Reshaping a nanobody against a Hymenobacter 2'-5' RNA ligase

The surface that this nanobody covered on its target, a 2'-5' RNA ligase from Hymenobacter, took in the end of a helix, the loop that follows it, neighboring strands and a stretch near the C-terminus. It was largely uncharged, with a few charged side chains. All complexes described here were modeled, and all binding outcomes were predicted rather than measured.

Target sequence: MNLYLVALLPPEPIRSEVWALKQEVHQRTGSRNAISLPAHITLVPPLRQPPAFDAAAAAALRAFAATQSACAIGLENFAWFQRRTLYVHVSRPAAVQELHNALYQWCATRLPVVPAPTRPFVPHVTLATRDLPPDMTAALHAEFQRRTYIASAIWHELVLFRHDGRNWQPRETLHLPFGIPTPE

Starting nanobody sequence: QVQLVESGGGLVQAGGSLRLSCAASGRTFSIKYIGWFRQAPGKEREFVAVVAWDADITDYAHSVKGRFTISRDNAKNTVYLQMNSLKPEDTAVYYCAVKAKGSKTPYFDYWGQGTQVTVSS

In silico complex, binder last:
Amino acid sequence: MNLYLVALLPPEPIRSEVWALKQEVHQRTGSRNAISLPAHITLVPPLRQPPAFDAAAAAALRAFAATQSACAIGLENFAWFQRRTLYVHVSRPAAVQELHNALYQWCATRLPVVPAPTRPFVPHVTLATRDLPPDMTAALHAEFQRRTYIASAIWHELVLFRHDGRNWQPRETLHLPFGIPTPE
Amino acid sequence: QVQLVESGGGLVQAGGSLRLSCAASGRTFSIKYIGWFRQAPGKEREFVAVVAWDADITDYAHSVKGRFTISRDNAKNTVYLQMNSLKPEDTAVYYCAVKAKGSKTPYFDYWGQGTQVTVSS
């Protein structure tokens, strides 16, 4: 059994900028689990599956990516889920919401072991989560409430990640195009 | 249905500038992306530039980055491509194109007729 995750990744400079924020929080707090992945929006949260899922998921996602276009995404400042998860807020979620919905419709027929979502999708870019020390959250909340980060870009990179027991590794990286016209 | 009318093409010397315009009409509320593609003789149509209709979020082909700027005027339902530092290899027919919200394909859905840009040495 392996863990798998499907994510949408930002282009540069956003990737490096958010990585620096992840590193800052790690260095100040010791929280480590958000630095095991680059900057990303999670589309399919960690899913435990047998090794045969590897090839099936890669093939299904390759076919899916060929039907999709890149996502215009805005990021704006910081927020918290339940004082445990610090994240960069997605201010323009419409394109990634469409991608998320299309992905789960695709999986319903082409990769049905992926369960349907049980909660509304709230796109976000995590900076720190479950291993954040509880005694540090109030200070971080007060600080990040006052900080600003504003960025926008078109995101092209859909990635299947596999957890190897230590780290998340990209198993399949797919490019979402702008729908280049088919030759006549 | 979205209709697209390009203008602003022509002949220009290398190093010169042109501004292309694309006027959109019809169901413009349905536009997700609007942008420019080009096709040189004997070559495949290629992406040039795009802007999200509802925001100033853009992307460019590597070959034009820093020289071309896409912008929009939503009051006029018009998108512009400012082309500076033009090179002979920029010679092509330039097409305006729209990708609609909710489209289930990767392709742009509506296309203009194209406008010729010719860059002489």
């Amino acid at each position: 059994m392996n863990l798998y995750l499907v994510a949408l990744l930002p282009p540069e400079p956003i990737r490096s900028e958010v990585w620096a924020l992840k590193q800052e929080v790690h260095q100040r707090t010791g929280s480590r689990n958000a630095i095991s992945l680059p900057a990303h929006i999670t589309l399919v949260p960690p899913l435990r599956q047998p090794p045969a899922f590897d090839a099936a998921a890669a093939a299904a996602l390759r076919a899916f990516a060929a039907t999709q276009s890149a996502c215009a995404i805005g990021l704006e400042n910081f927020a918290w889920f339940q004082r445990r998860t610090l994240y960069v807020h997605v201010s323009r979620p419409a394109a990634v919401q469409e991608l998320h919905n299309a992905l789960y419709q695709w999986c319903a027929t082409r990769l049905p072991v992926v369960p349907a979502p049980t909660r509304p999708f709230v796109p976000h870019v995590t900076l720190a989560t479950r291993d954040l020390p509880p005694d540090m959250t109030a200070a971080l909340h007060a600080e990040f409430q006052r900080r600003t980060y504003i960025a926008s870009a078109i995101w092209h990179e859909l990635v299947l990640f596999r957890h190897d027991g230590r780290n998340w590794q990209p198993r399949e990286t797919l490019h979402l195009p702008f729908g280049i016209p088919t030759p006549e | 249905q979205v209709q697209l009318v390009e203008s602003g093409g022509g002949l220009v010397q290398a190093g010169g500038s042109l501004r292309l315009s694309c006027a959109a009409s019809g169901r413009t509320f349905s536009i997700k992306y609007i942008g420019w593609f080009r096709q040189a003789p004997g070559k495949e149509r290629e992406f040039v530039a795009v802007v999200a209709w509802d925001a100033d979020i853009t992307d460019y082909a590597h070959s034009v980055k820093g020289r071309f700027t896409i912008s929009r005027d939503n009051a006029k339902n018009t998108v512009y491509l400012q082309m500076n530092s033009l090179k002979p290899e920029d010679t092509a027919v330039y097409y305006c194109a729209v990708k609609a919200k909710g489209s289930k394909t990767p392709y742009f859905d509506y296309w203009g007729q194209g406008t010729q840009v010719t860059v002489s040495s």

Numbering is sequential along each chain and follows no antibody scheme. At the start, binder Y33, F47, V50, D59 and F108 gathered around target F178, while binder I57 lay across the strands. CDR3 reached the helix end and the C-terminal stretch, and binder K32 formed a salt bridge with target E98. Each variant was built from and compared with the best design so far, called the parent sequence.

Following A52K in CDR2, predicted binding to the target was greatly reduced. The alanine had only grazed target A72, and the lysine variant could not be placed on the target with confidence. A long, charged side chain may have been hard to accommodate so near the strand.

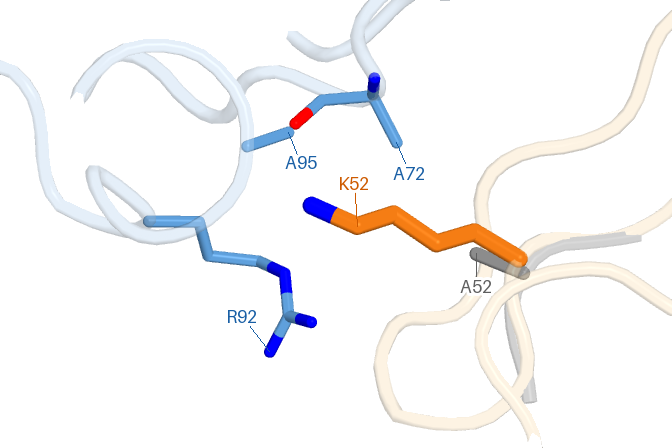
A52K laid onto the parent's pose, with the old side chain in gray, the new one in orange and target A72, R92 and A95 in blue. These views use one predicted model apiece and draw its polar contacts as dashes; the description keeps to bonds found in a majority of the models.

In the model, Y33R in CDR1 appeared to leave the nanobody far worse at binding the target. The tyrosine had rested against target A72 and F178 and hydrogen-bonded to the backbone of A70 and A72. No reliable complex emerged with arginine, whose flexible, charged side chain was probably a poor replacement for a ring beside target F178.

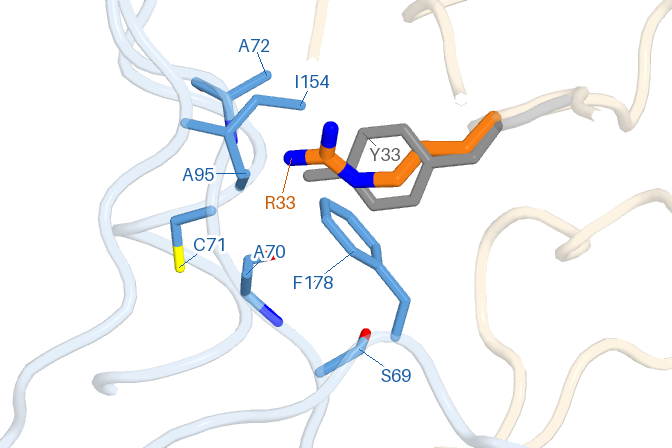
Y33R laid onto the parent's pose, near target A70, A72, I154 and F178.

Y33D together with Y107V in CDR3 was predicted to disfavor complex formation strongly. The pair removed both the ring beside target F178 and the one lying along target G179, I180 and P181, and the nanobody's placement became uncertain. Burying an aspartate was plausibly costly, but the effects of the two substitutions could not be separated.

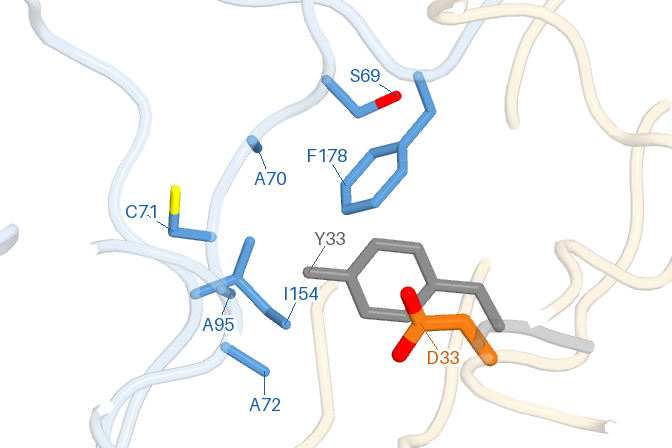
Y33D with target A70, A72, I154 and F178.

After I57D in CDR2 and G102R in CDR3, modeled binding fell sharply. Binder I57 had covered target A72, S152, A153 and I154, whereas G102 had hardly reached target E98. An arginine might in principle pair with that glutamate, but there was no dependable structure to show it. Putting a charge on the mostly nonpolar strand surface seemed the likelier problem, although either change could have contributed.

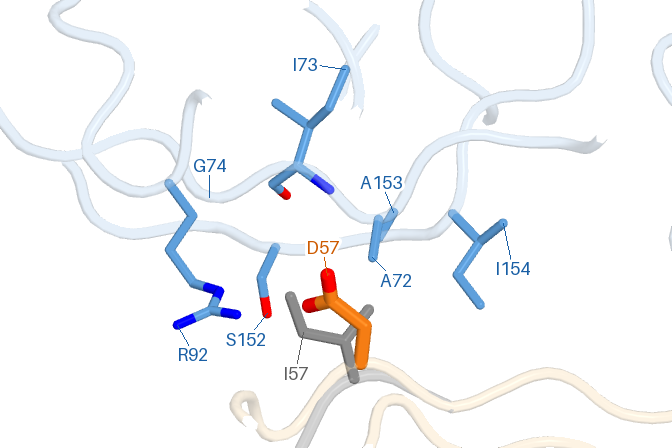
I57D laid onto the parent's pose, facing target A72, S152, A153 and I154.

T58F in CDR2 appeared to make the modeled nanobody a much poorer binder. The threonine had made only glancing contact with target I154, and the variant had no well-defined binding position. The contacts did not explain so large a loss, though a bulky ring might have disturbed its neighbors, binder I57 and D59.

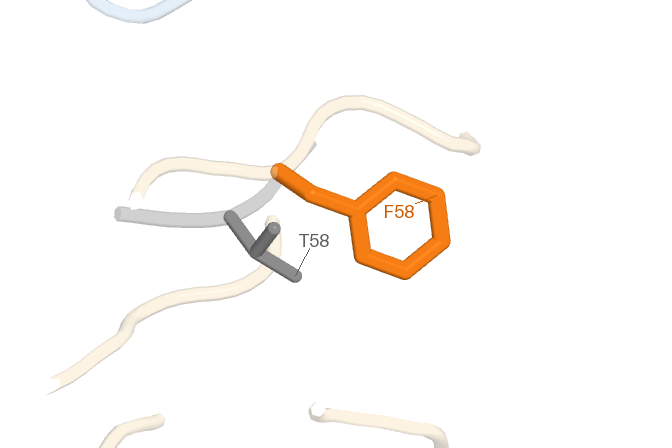
T58F, with no target residue close enough to be drawn.

Combining D59G in CDR2 with F108Y in CDR3 was expected to weigh heavily against complex formation. Binder D59 had hydrogen-bonded to target H156 and touched I154 and F178, and binder F108 had also leaned on F178. The variant gave no trustworthy complex. Glycine removed a side chain and tyrosine added a hydroxyl near a hydrophobic contact, and either could have been responsible.

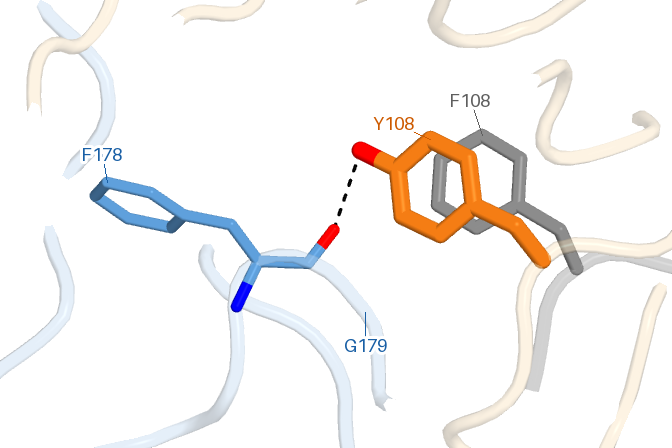
F108Y beside target F178 and G179.

Following I57T, computed binding was much weaker. Threonine branches like isoleucine but is smaller and more polar, and with it the nanobody found no convincing fit. This single substitution suggested that the patch formed by target A72, S152, A153 and I154 needed a substantial hydrophobic partner, in keeping with the earlier aspartate variant.

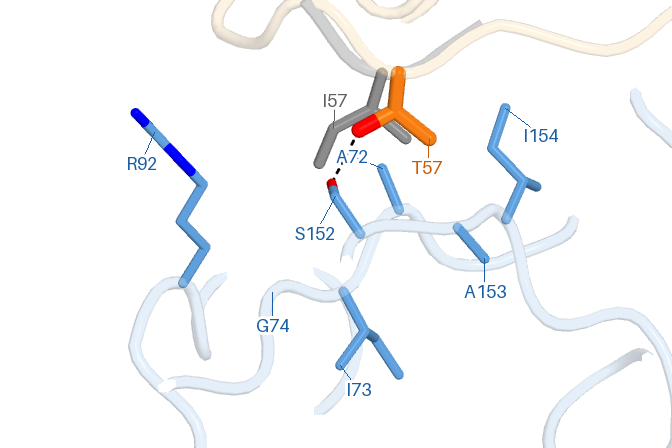
I57T facing target A72, S152, A153 and I154.

In the model, Y107L appeared to leave the nanobody better at binding the target. Leucine kept the tyrosine's contacts with target G179, I180 and P181, but its surroundings adjusted. Binder F108 gained a backbone-to-backbone hydrogen bond with target G179. In the binder's framework, F37 reached target I180, and R45 moved from target P181 to I180. The smaller side chain may have let the C-terminal stretch settle closer. Y107L entered the parent sequence.

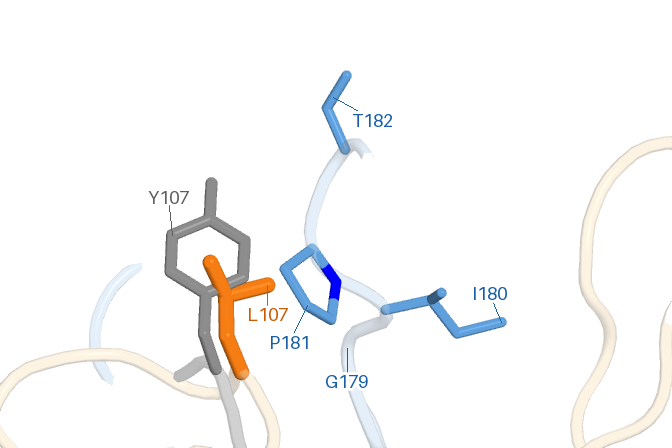
Y107L along target G179, I180, P181 and T182.

A52D likely disfavored complex formation, according to the prediction. The aspartate pressed more fully against target A72, and binder Y33 reached target I154, but binder K99 and P106 lost their respective contacts with target S69 and A66. Since lysine had also fared poorly, position 52 seemed to prefer a small, uncharged residue.

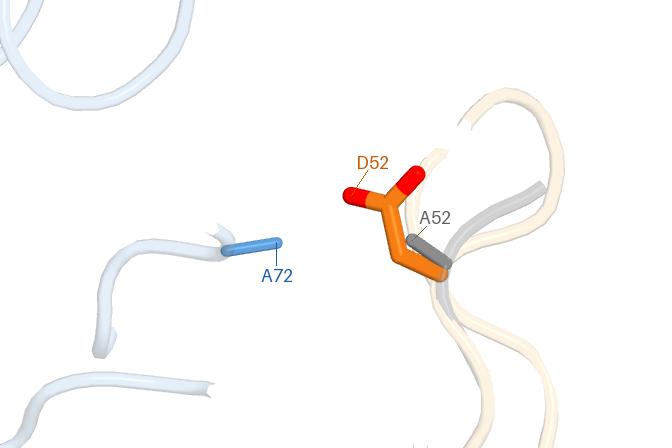
A52D next to target A72.

Following K104L in CDR3, predicted binding was reduced. Lysine and leucine alike only brushed target T67, and the sole new contact lay elsewhere, between binder I57 and target I73. These contacts did not account for the decline. The leucine may simply have been a hydrophobic group with nowhere to bury itself.

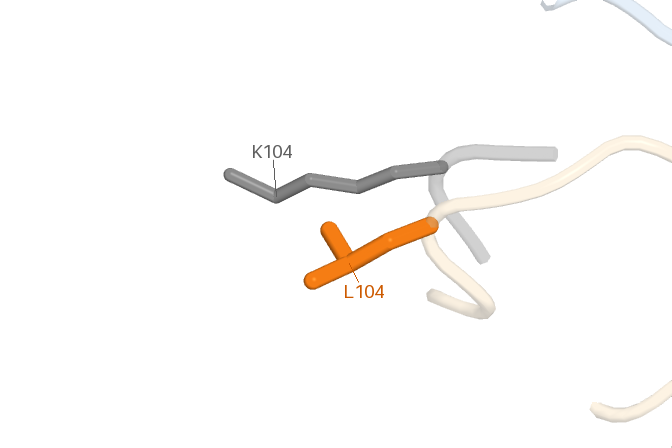
K104L, with no target residue near enough to appear.

In the model, F108W appeared to make the nanobody worse at binding. Tryptophan still lay against target F178, touched G179 and hydrogen-bonded to the F178 backbone, but the main-chain bond from position 108 to G179 was gone. Binder F37 and R45 also lost target I180, and K99 lost target S69. The larger ring probably undid the close fit that had come with Y107L.

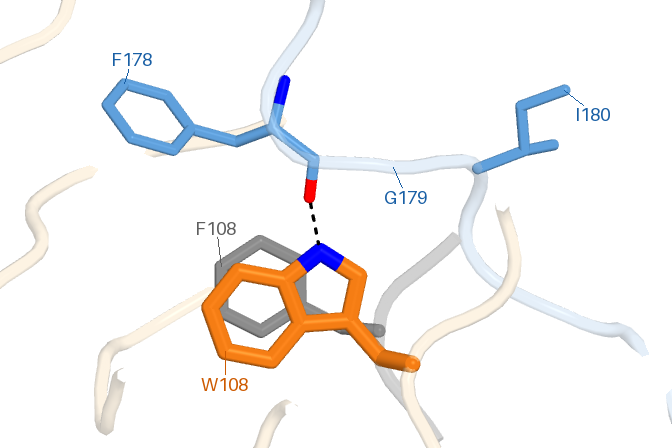
F108W beside target F178, G179 and I180.

Y33R, now made in the parent sequence carrying L107, was predicted to disfavor complex formation strongly. As before, the tyrosine's contacts with target A70, A72 and F178 gave way to a complex that could not be modeled reliably. The improved fit in CDR3 evidently did not compensate for exchanging this ring for a charge.

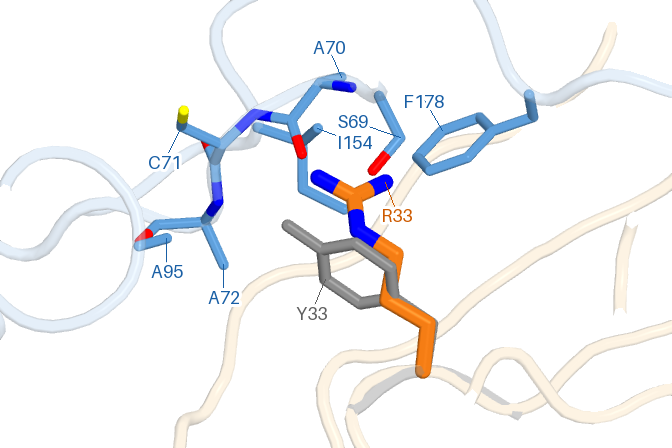
Y33R laid onto the pose of the L107 parent, near target A70, A72, I154 and F178.

After F108K, modeled binding dropped steeply. The phenylalanine had supplied a ring against target F178 and a backbone hydrogen bond to G179, while the lysine variant had no clear position on the target. Taken with the tryptophan result, this suggested a site that called for a hydrophobic side chain of about phenylalanine's size.

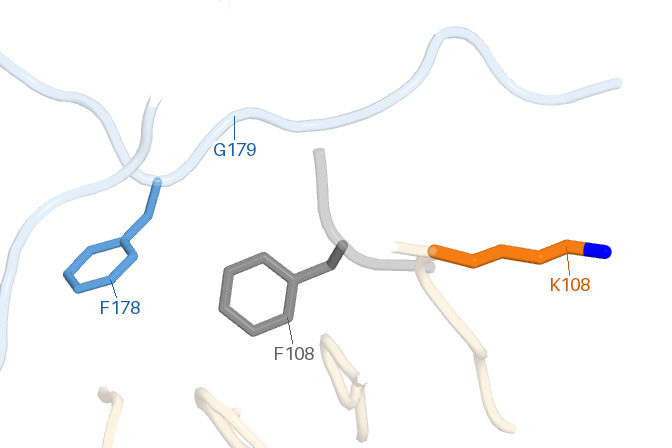
F108K laid onto the parent's pose, beside target F178 and G179.

In the model, D56G in CDR2 together with P106N in CDR3 appeared to make the nanobody a better binder. D56 had scarcely met target S152, and glycine made no lasting contact. P106 had rested on target A66, T67 and Q68, with a backbone hydrogen bond to G179. Asparagine kept that bond, added hydrogen bonds to the backbone of target A66 and Q68, and lay against T67, Q68, S69 and P177. Elsewhere, binder Y33 shifted its packing from target A72 to I154, and I57 gained target I73.

An amide can satisfy exposed backbone groups at a helix end as proline's ring cannot, which made N106 a plausible source of the gain, although neither change was tested alone. Both substitutions were carried into the parent sequence.

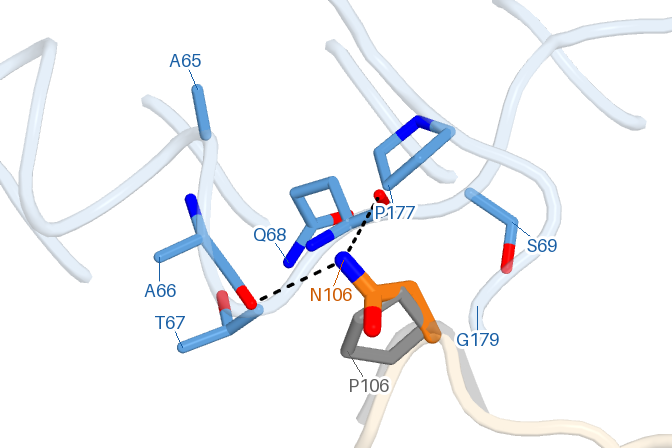
P106N among target A66, T67, Q68, S69, P177 and G179.

Y33F likely favored complex formation, according to the prediction. Removing the hydroxyl eliminated the hydrogen bonds to the backbone of target A70 and A72, while the ring stayed against I154 and F178. Those bonds may not have repaid the cost of taking the hydroxyl out of water. Alongside the arginine and aspartate variants, this pointed to the ring as the useful part of residue 33. Y33F was kept.

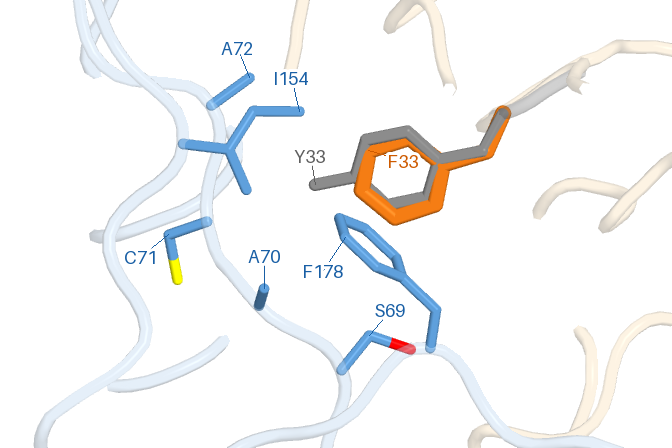
Y33F with target A70, A72, I154 and F178.

The best design overall carried Y33F, D56G, P106N and Y107L. It was predicted to bind far better than the starting nanobody, and its interface was modeled with confidence.

Final nanobody sequence: QVQLVESGGGLVQAGGSLRLSCAASGRTFSIKFIGWFRQAPGKEREFVAVVAWDAGITDYAHSVKGRFTISRDNAKNTVYLQMNSLKPEDTAVYYCAVKAKGSKTNLFDYWGQGTQVTVSS

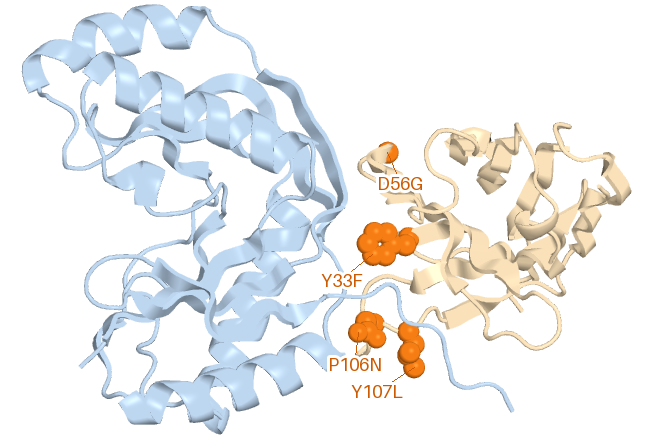
The whole final complex, with the target in pale blue, the binder in pale orange and the side chains that differ from the start as orange spheres.

Overall, the predictions favored a binder that surrounded target F178 with hydrophobic side chains, here F33, F37, F47, V50 and F108, with phenylalanine the best residue tried at 33 and 108. They preferred leucine to tyrosine at binder position 107, along target G179 to P181, and isoleucine at 57 over the strands. Polar side chains suited places with specific partners: binder N106, introduced alongside G56, bonded to the target backbone at the helix end, D59 to target H156, and K32, which was never varied, to target E98. The predictions argued against charge at binder positions 33, 52 and 108, a smaller polar residue at 57, added bulk at 58 or 108, and a hydrophobic replacement for the lysine at 104.